# Editing a nanobody against flagellar protein FliT

The target is the flagellar protein FliT from Simiduia.

Target sequence: MSLVPHSQLRLVRIRKALEGALAAQEWDRLRQLDVDLMAALDQASDDPNRHPETLLSELAVIVDLYKDLVLSNELHRQTGGI

Starting nanobody, numbered sequentially along the chain: QVQLQESGGGLVQAGGSLRLSCAASGRTEGLFAMAWFRQTPGKEREFVAAIMWLSGITLYADSVKGRLTISRGNAKNTVSLQMNVLKPDDTAVYYCAAVIIDGNKKTDYWGQGTQVTVSS

In silico complex, binder last:
């Protein structure tokens, strides 16, 4: 039995899709997922049945995925500069 | 082609504030993220902050969290870095970066950098 509302389950599915798209370098899909994420975060934050702890946990994972995306440029440059 | 123009760097006393700005121009339709990095001589370029352009999610390095704030600027395709309670360790060249996604191609662009110097 799920303890989180459907709005947060949608967020989990988007987070898993972000993981997959990043690993597969599906850049056009990442762009669409970022749009979907904006709406999903608004919906989950406004849900009166939200579970704040698990919501924050999902956001933290998403932030780390986006840091990996931004830092990937730095890693490629480091191979040339160290 | 995307061009990035940084501004707002300079000399400031410790404890002071600066606001950096970066404007993206050219073929910006695929703008996905804008970010700030910094570098001191002899060290690797360090991530500072980023903002995801569509969702608005912000990212910060642990070393700057709570002191530096990234936000969209008032002008189109502009990002700002508000830098508060500056320390001598914040002295660096600050680079703006932009991530463009166009189709299934990710391209990254860098500005020329702006010097921030924090005196004790």

All structures and changes in binding described here are computed predictions, and none has been confirmed by measurement.

## Variant 1: S55N and K105S

What happens when the binder takes S55N in CDR2 and K105S in CDR3?

Prediction: The variant ranks worse than the starting design, which remains the incumbent. Binder S55 hydrogen-bonds to target D34 through both backbone and side chain. Asparagine keeps a bond to D34 and adds one to target Y66, but gives up the backbone bond. Position 105 only grazes target W27 either way, so S55N is the likelier cause.

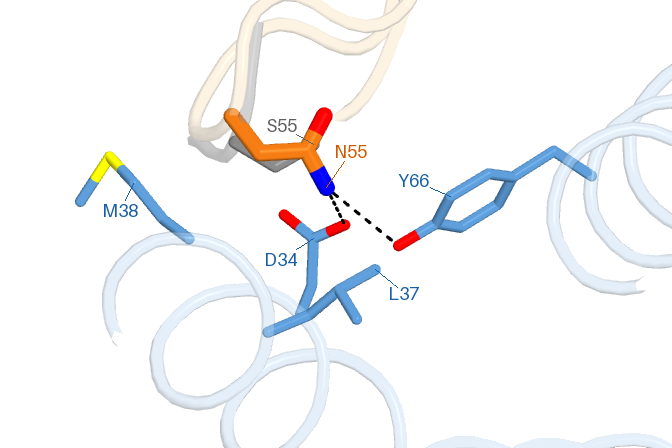
S55N is shown with target D34, L37, M38 and Y66, the old side chain in gray, the new in orange and the target's residues in blue. These views use one predicted model apiece and draw its polar contacts as dashes; a bond that most other predictions lack is treated as absent in the text.

## Variant 2: M52R and K106P

How does the incumbent respond to M52R in CDR2 with K106P in CDR3?

Prediction: It is expected to be a much weaker binder, and no reliable bound arrangement emerges. Binder M52 rests against target Y66, while K106 lies along target W27 and L69 and hydrogen-bonds to N73. Arginine may bring charge into a nonpolar spot, and proline cannot donate a hydrogen bond, but without a dependable structure these remain guesses.

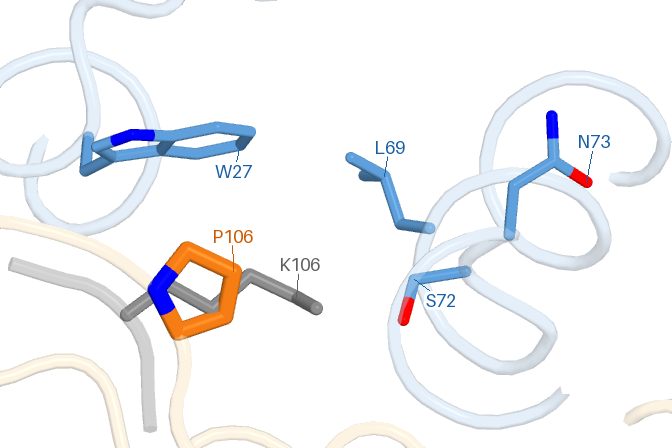
K106P is shown with target W27, L69, S72 and N73.

## Variant 3: L31F and K106Y

What do two aromatic residues, L31F in CDR1 and K106Y, bring?

Prediction: The ranking is essentially unchanged, and the incumbent stays. Tyrosine reproduces the lysine's contacts with target W27, L69 and N73, suggesting that this position does not require a positive charge. Binder F31 loses the backbone hydrogen bond to target R31, and binder D108 lets go of target N73, at no evident net cost.

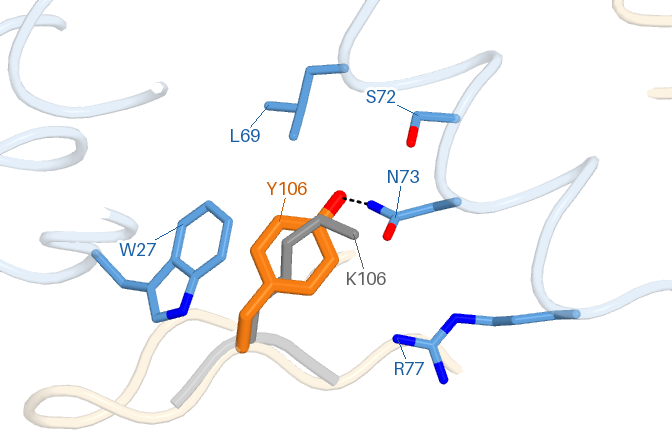
K106Y is shown with target W27, L69, S72, N73 and R77.

## Variant 4: V99I and I101V

What if CDR3 gains a carbon through V99I and sheds one through I101V?

Prediction: The pair is predicted to improve binding and becomes the incumbent. Binder V99 hardly reaches the target, whereas the longer isoleucine settles against the nonpolar target V70. The smaller V101 still contacts target W27 and R31, and binder N104 shifts its packing from target D28 to E26. Better filling at position 99 is a plausible explanation, although neither edit is tried alone.

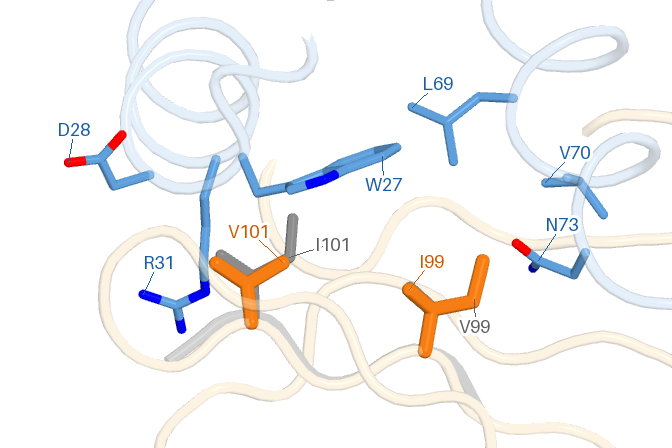
V99I and I101V are shown with target W27, D28, R31, L69, V70 and N73.

## Variant 5: L31Q and S55Y

Where does L31Q in CDR1, combined with S55Y in CDR2, leave the design?

Prediction: The modelled interface deteriorates sharply. Tyrosine reaches target D42 but abandons the serine's hydrogen bonds to target D34. Meanwhile, binder positions 29 and 31 lose their backbone bonds to target R31, and binder F32 and L54 slip off it. The new bond apparently cannot make up for loosening both sites.

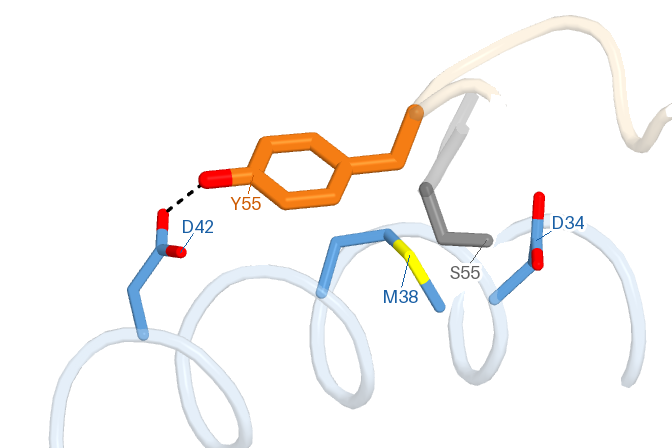
S55Y is shown with target D34, M38 and D42.

## Variant 6: L31M and L59I

Do two conservative edits, L31M in CDR1 and L59I in CDR2, make a difference?

Prediction: The variant ranks level with the incumbent and is not adopted. Methionine preserves the bond to target R31, which comes from the backbone and needs no particular side chain. Isoleucine covers target V63, Y66 and K67 as leucine does, although binder Y60 loses its backbone bond to target K67.

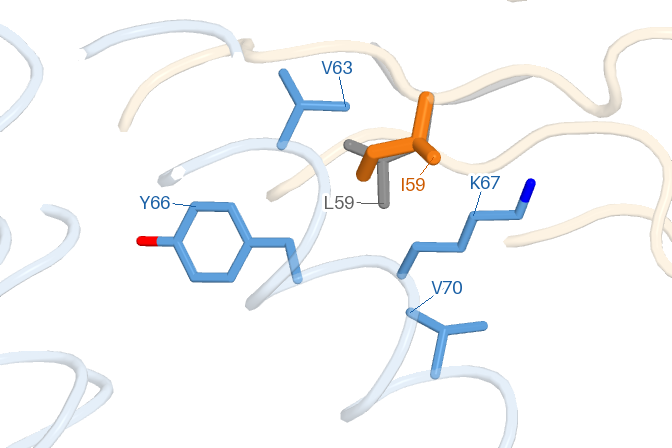
L59I is shown with target V63, Y66, K67 and V70.

## Variant 7: G30E and V101Y

What follows from enlarging both loops' residues with G30E in CDR1 and V101Y in CDR3?

Prediction: Binding is expected to stay about the same, so the incumbent holds. Tyrosine keeps target W27, trades R31 for L30 and L69, and hydrogen-bonds to S72 and the L69 backbone. Binder E30 loses the glycine's backbone bond to target R31, and binder F32 leaves target R31 and D34. Gains and losses may simply cancel.

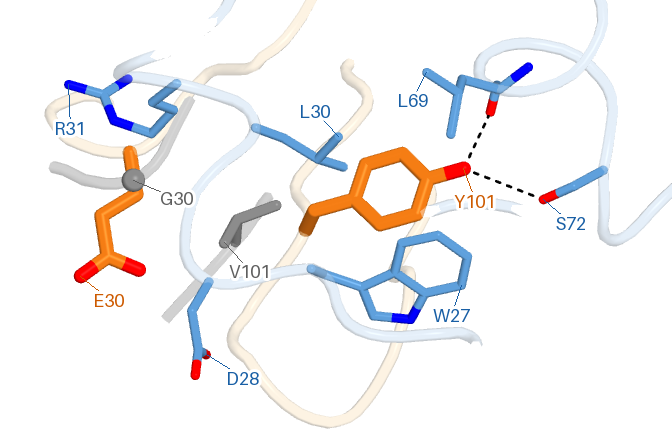
G30E and V101Y are shown with target W27, D28, L30, R31, L69 and S72.

## Variant 8: L54I and S55M

How does CDR2 fare with the adjacent edits L54I and S55M?

Prediction: This variant is far inferior by the score. Methionine spreads across target L37, M38, L41 and Y66, but both edited positions lose their hydrogen bonds to target D34. Binder I54 also leaves target V35, and binder I57 comes away from target L37 and L41. Nonpolar contact seems a poor substitute for satisfying the aspartate.

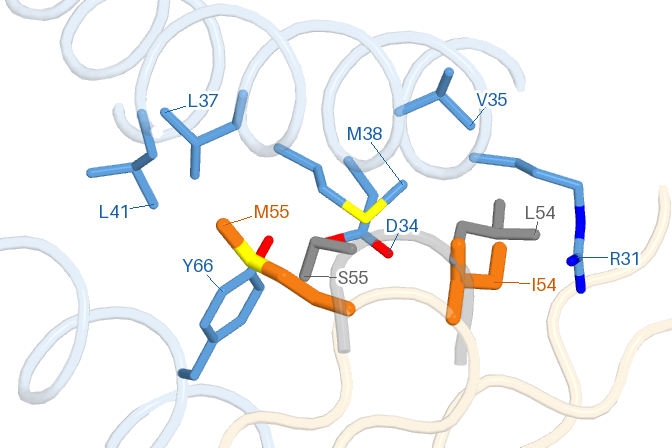
L54I and S55M are shown with target R31, D34, V35, L37, M38, L41 and Y66.

## Variant 9: E29Q and L59I

What is the effect of removing a CDR1 charge with E29Q, alongside L59I?

Prediction: No appreciable change in binding is predicted, and the incumbent remains. Binder position 29 holds target R31 through its backbone, which glutamine does just as well, so the acid appears dispensable. I59 again matches the leucine's contacts, while the bond from binder Y60 to target K67 disappears.

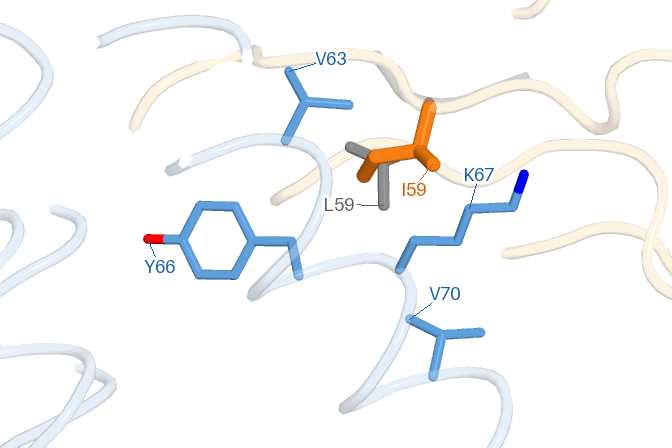
L59I is shown with target V63, Y66, K67 and V70.

## Variant 10: A50V and D108M

What comes of pairing A50V in CDR2 with D108M in CDR3?

Prediction: The edits are predicted to impair binding severely. Valine touches target V70 as alanine does, while methionine largely gives up the aspartate's contact with target N73. Farther away, binder G30 and L31 lose their backbone bonds to target R31, and binder Y60 its bond to target K67. The binder may have shifted, but the local contacts do not explain so large a drop.

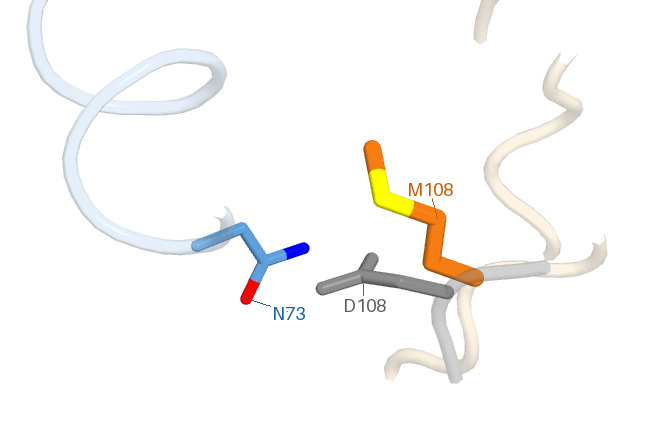
D108M is shown with target N73.

## Variant 11: M52Y and I99Q

How do the more polar M52Y in CDR2 and I99Q in CDR3 perform?

Prediction: The variant ranks far worse. Tyrosine hydrogen-bonds to the backbone of target Y66 and V70, and glutamine to that of target L69. Yet binder position 99 and framework F37 both lose their packing against target V70. Backbone groups in a helix are usually already paired, so the new bonds may be worth less than the nonpolar contact surrendered.

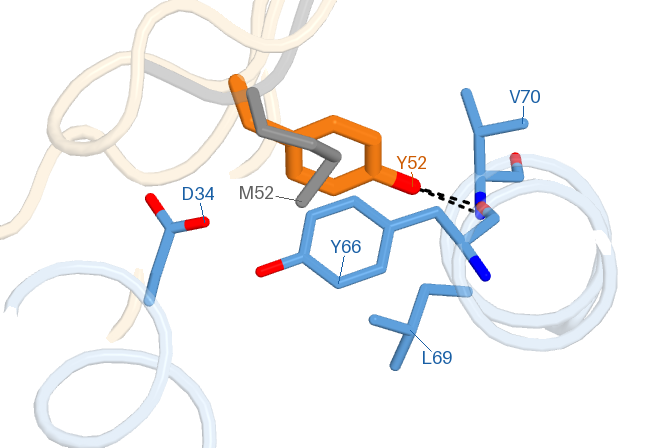
M52Y is shown with target D34, Y66, L69 and V70.

## Variant 12: L59I and N104H

What happens when L59I is accompanied by N104H in CDR3?

Prediction: A weaker binder is expected. Binder N104 leans on target E26 and hydrogen-bonds to the backbone of target W27, and histidine keeps neither interaction. L59I behaves as it does in variants 6 and 9, where the ranking holds steady, so N104H is the probable cause.

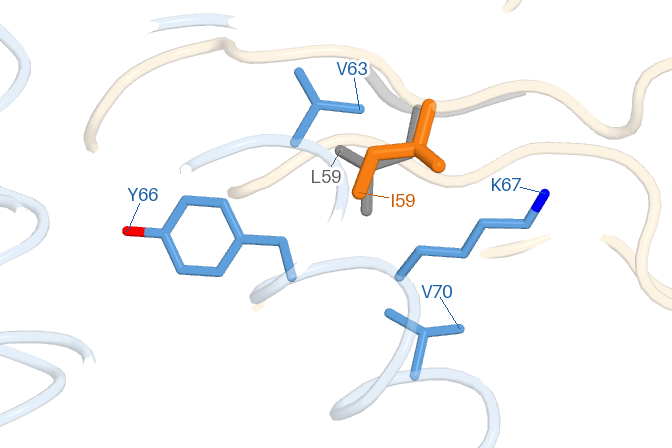
L59I is shown with target V63, Y66, K67 and V70.

## Variant 13: S55N and V101W

How does S55N fare in the company of V101W in CDR3?

Prediction: The modelled interface deteriorates greatly. N55 again lacks the backbone bond to target D34. Tryptophan adds target L30 to the valine's contacts, but binder E29, G30 and L31 all lose their backbone bonds to target R31. The large ring may be displacing CDR1, though its share of the loss is not isolated.

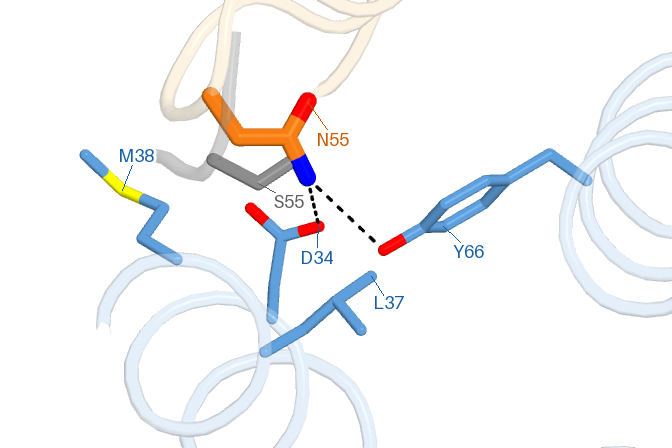
S55N is shown with target D34, L37, M38 and Y66.

## Variant 14: I57F and N104G

What results from enlarging a CDR2 residue with I57F while trimming CDR3 with N104G?

Prediction: The variant is inferior by the score. Phenylalanine keeps target Y66 but exchanges L37 and L41 for M38. Glycine makes a backbone bond to target D28 in place of the asparagine's contacts with E26 and W27. Binder E29 and G30 also release target R31, so either loop edit could be responsible.

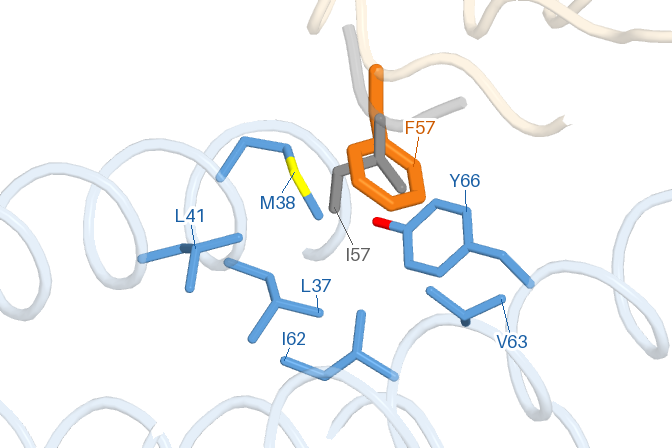
I57F is shown with target L37, M38, L41, I62, V63 and Y66.

## Variant 15: S55R and G103L

What does the target make of S55R in CDR2 and G103L in CDR3?

Prediction: Binding is predicted to be strongly impaired. Despite its opposite charge, arginine forms no salt bridge with target D34. It loses the serine's hydrogen bonds and keeps only target M38, perhaps because it is too long. Position 103 stays marginal, while binder E29 and L31 lose their backbone bonds to target R31.

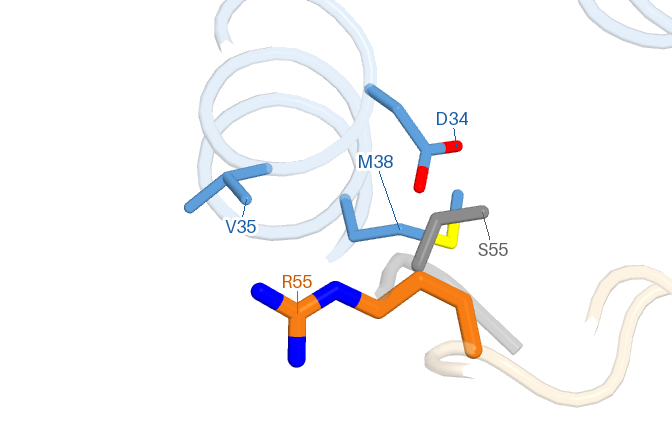
S55R is shown with target D34, V35 and M38.

## Variant 16: I57V and K106R

How do I57V in CDR2 and K106R in CDR3 compare with the incumbent?

Prediction: The variant is superior by the score and becomes the new incumbent. Binder K106 touches target W27 and hydrogen-bonds to N73. Arginine lies against both, and its broad guanidinium group bonds to target S72 and the backbone of L69 and V70. Valine retains only target Y66, giving up L37 and L41. The arginine's network is the likelier source of the gain, but the edits are not separated.

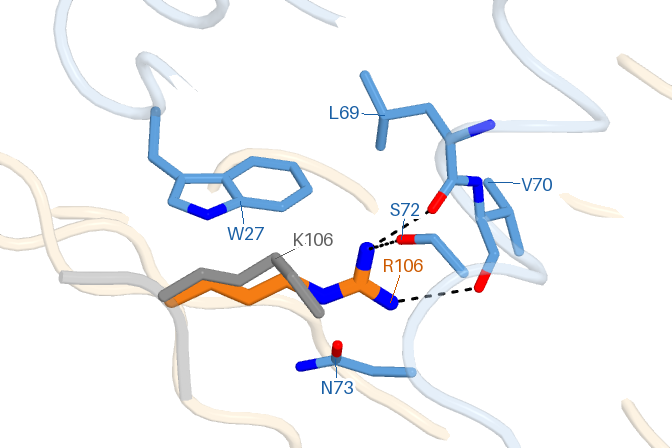
K106R is shown with target W27, L69, V70, S72 and N73.

## Variant 17: V101Y and N104R

What happens when CDR3 takes both V101Y and N104R?

Prediction: The design ranks much worse. Arginine finds no lasting partner, whereas binder N104 engages target E26, W27 and D28. Binder G103 loses its backbone bond to target D28, and Y101 touches only target W27. Since V101Y is tolerated in variant 7, suspicion falls on N104R, although the surrounding sequence now differs.

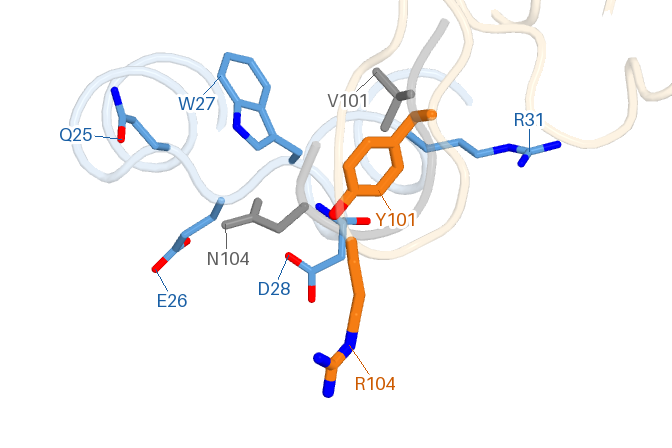
V101Y and N104R are shown with target Q25, E26, W27, D28 and R31.

## Variant 18: A50Y and G103K

What do the larger residues of A50Y in CDR2 and G103K in CDR3 contribute?

Prediction: The ranking scarcely moves, and the incumbent stands. Tyrosine keeps target V70, adds Y66 and K67, and hydrogen-bonds to the V63 backbone, but binder L59 and Y60 give up contacts on that same patch. Lysine loses the glycine's backbone bond to target D28, while binder N104 picks up bonds there. These exchanges appear to balance.

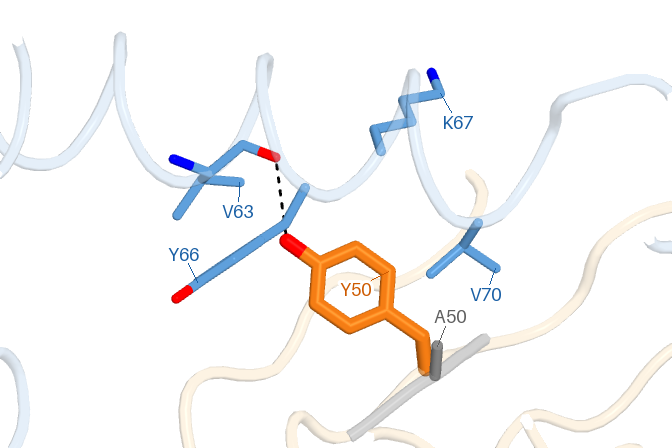
A50Y is shown with target V63, Y66, K67 and V70.

## What FliT wants from a binder

The best design is variant 16, which carries I57V, V99I, I101V and K106R. It ranks far better than the start, and its interface is modelled with confidence.

Final sequence: QVQLQESGGGLVQAGGSLRLSCAASGRTEGLFAMAWFRQTPGKEREFVAAIMWLSGVTLYADSVKGRLTISRGNAKNTVSLQMNVLKPDDTAVYYCAAIIVDGNKRTDYWGQGTQVTVSS

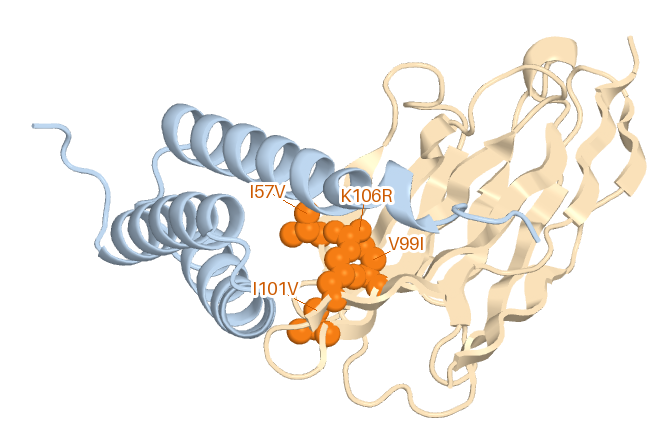
The final complex shows the target in pale blue, the binder in pale orange and the side chains that differ from the start as orange spheres.

Around target D34, the predictions favor a small hydrogen-bonding serine at binder position 55, beside L54. Every replacement of that serine loses its backbone bond to D34 and ranks worse, though always alongside another edit. Target R31 is held by the backbone of binder residues 29 to 31. Their side chains can vary, but variants that loosen this grip at several points rank worse.

Along target V63 to L71, the predictions favor nonpolar cover from binder F37, F47, M52, V57, L59 and I99. In CDR3, they favor a compact valine at 101 against target W27 and R31, asparagine at 104 against the target's E26 to D28 stretch, and arginine at 106, reaching target S72 and the nearby backbone.

They disfavor larger residues at binder position 55, replacing N104, proline at 106, and polar substitutions at 52 and 99, with the caution that all these edits come in pairs. Added contacts are not expected to help when they displace the ones already holding the interface together.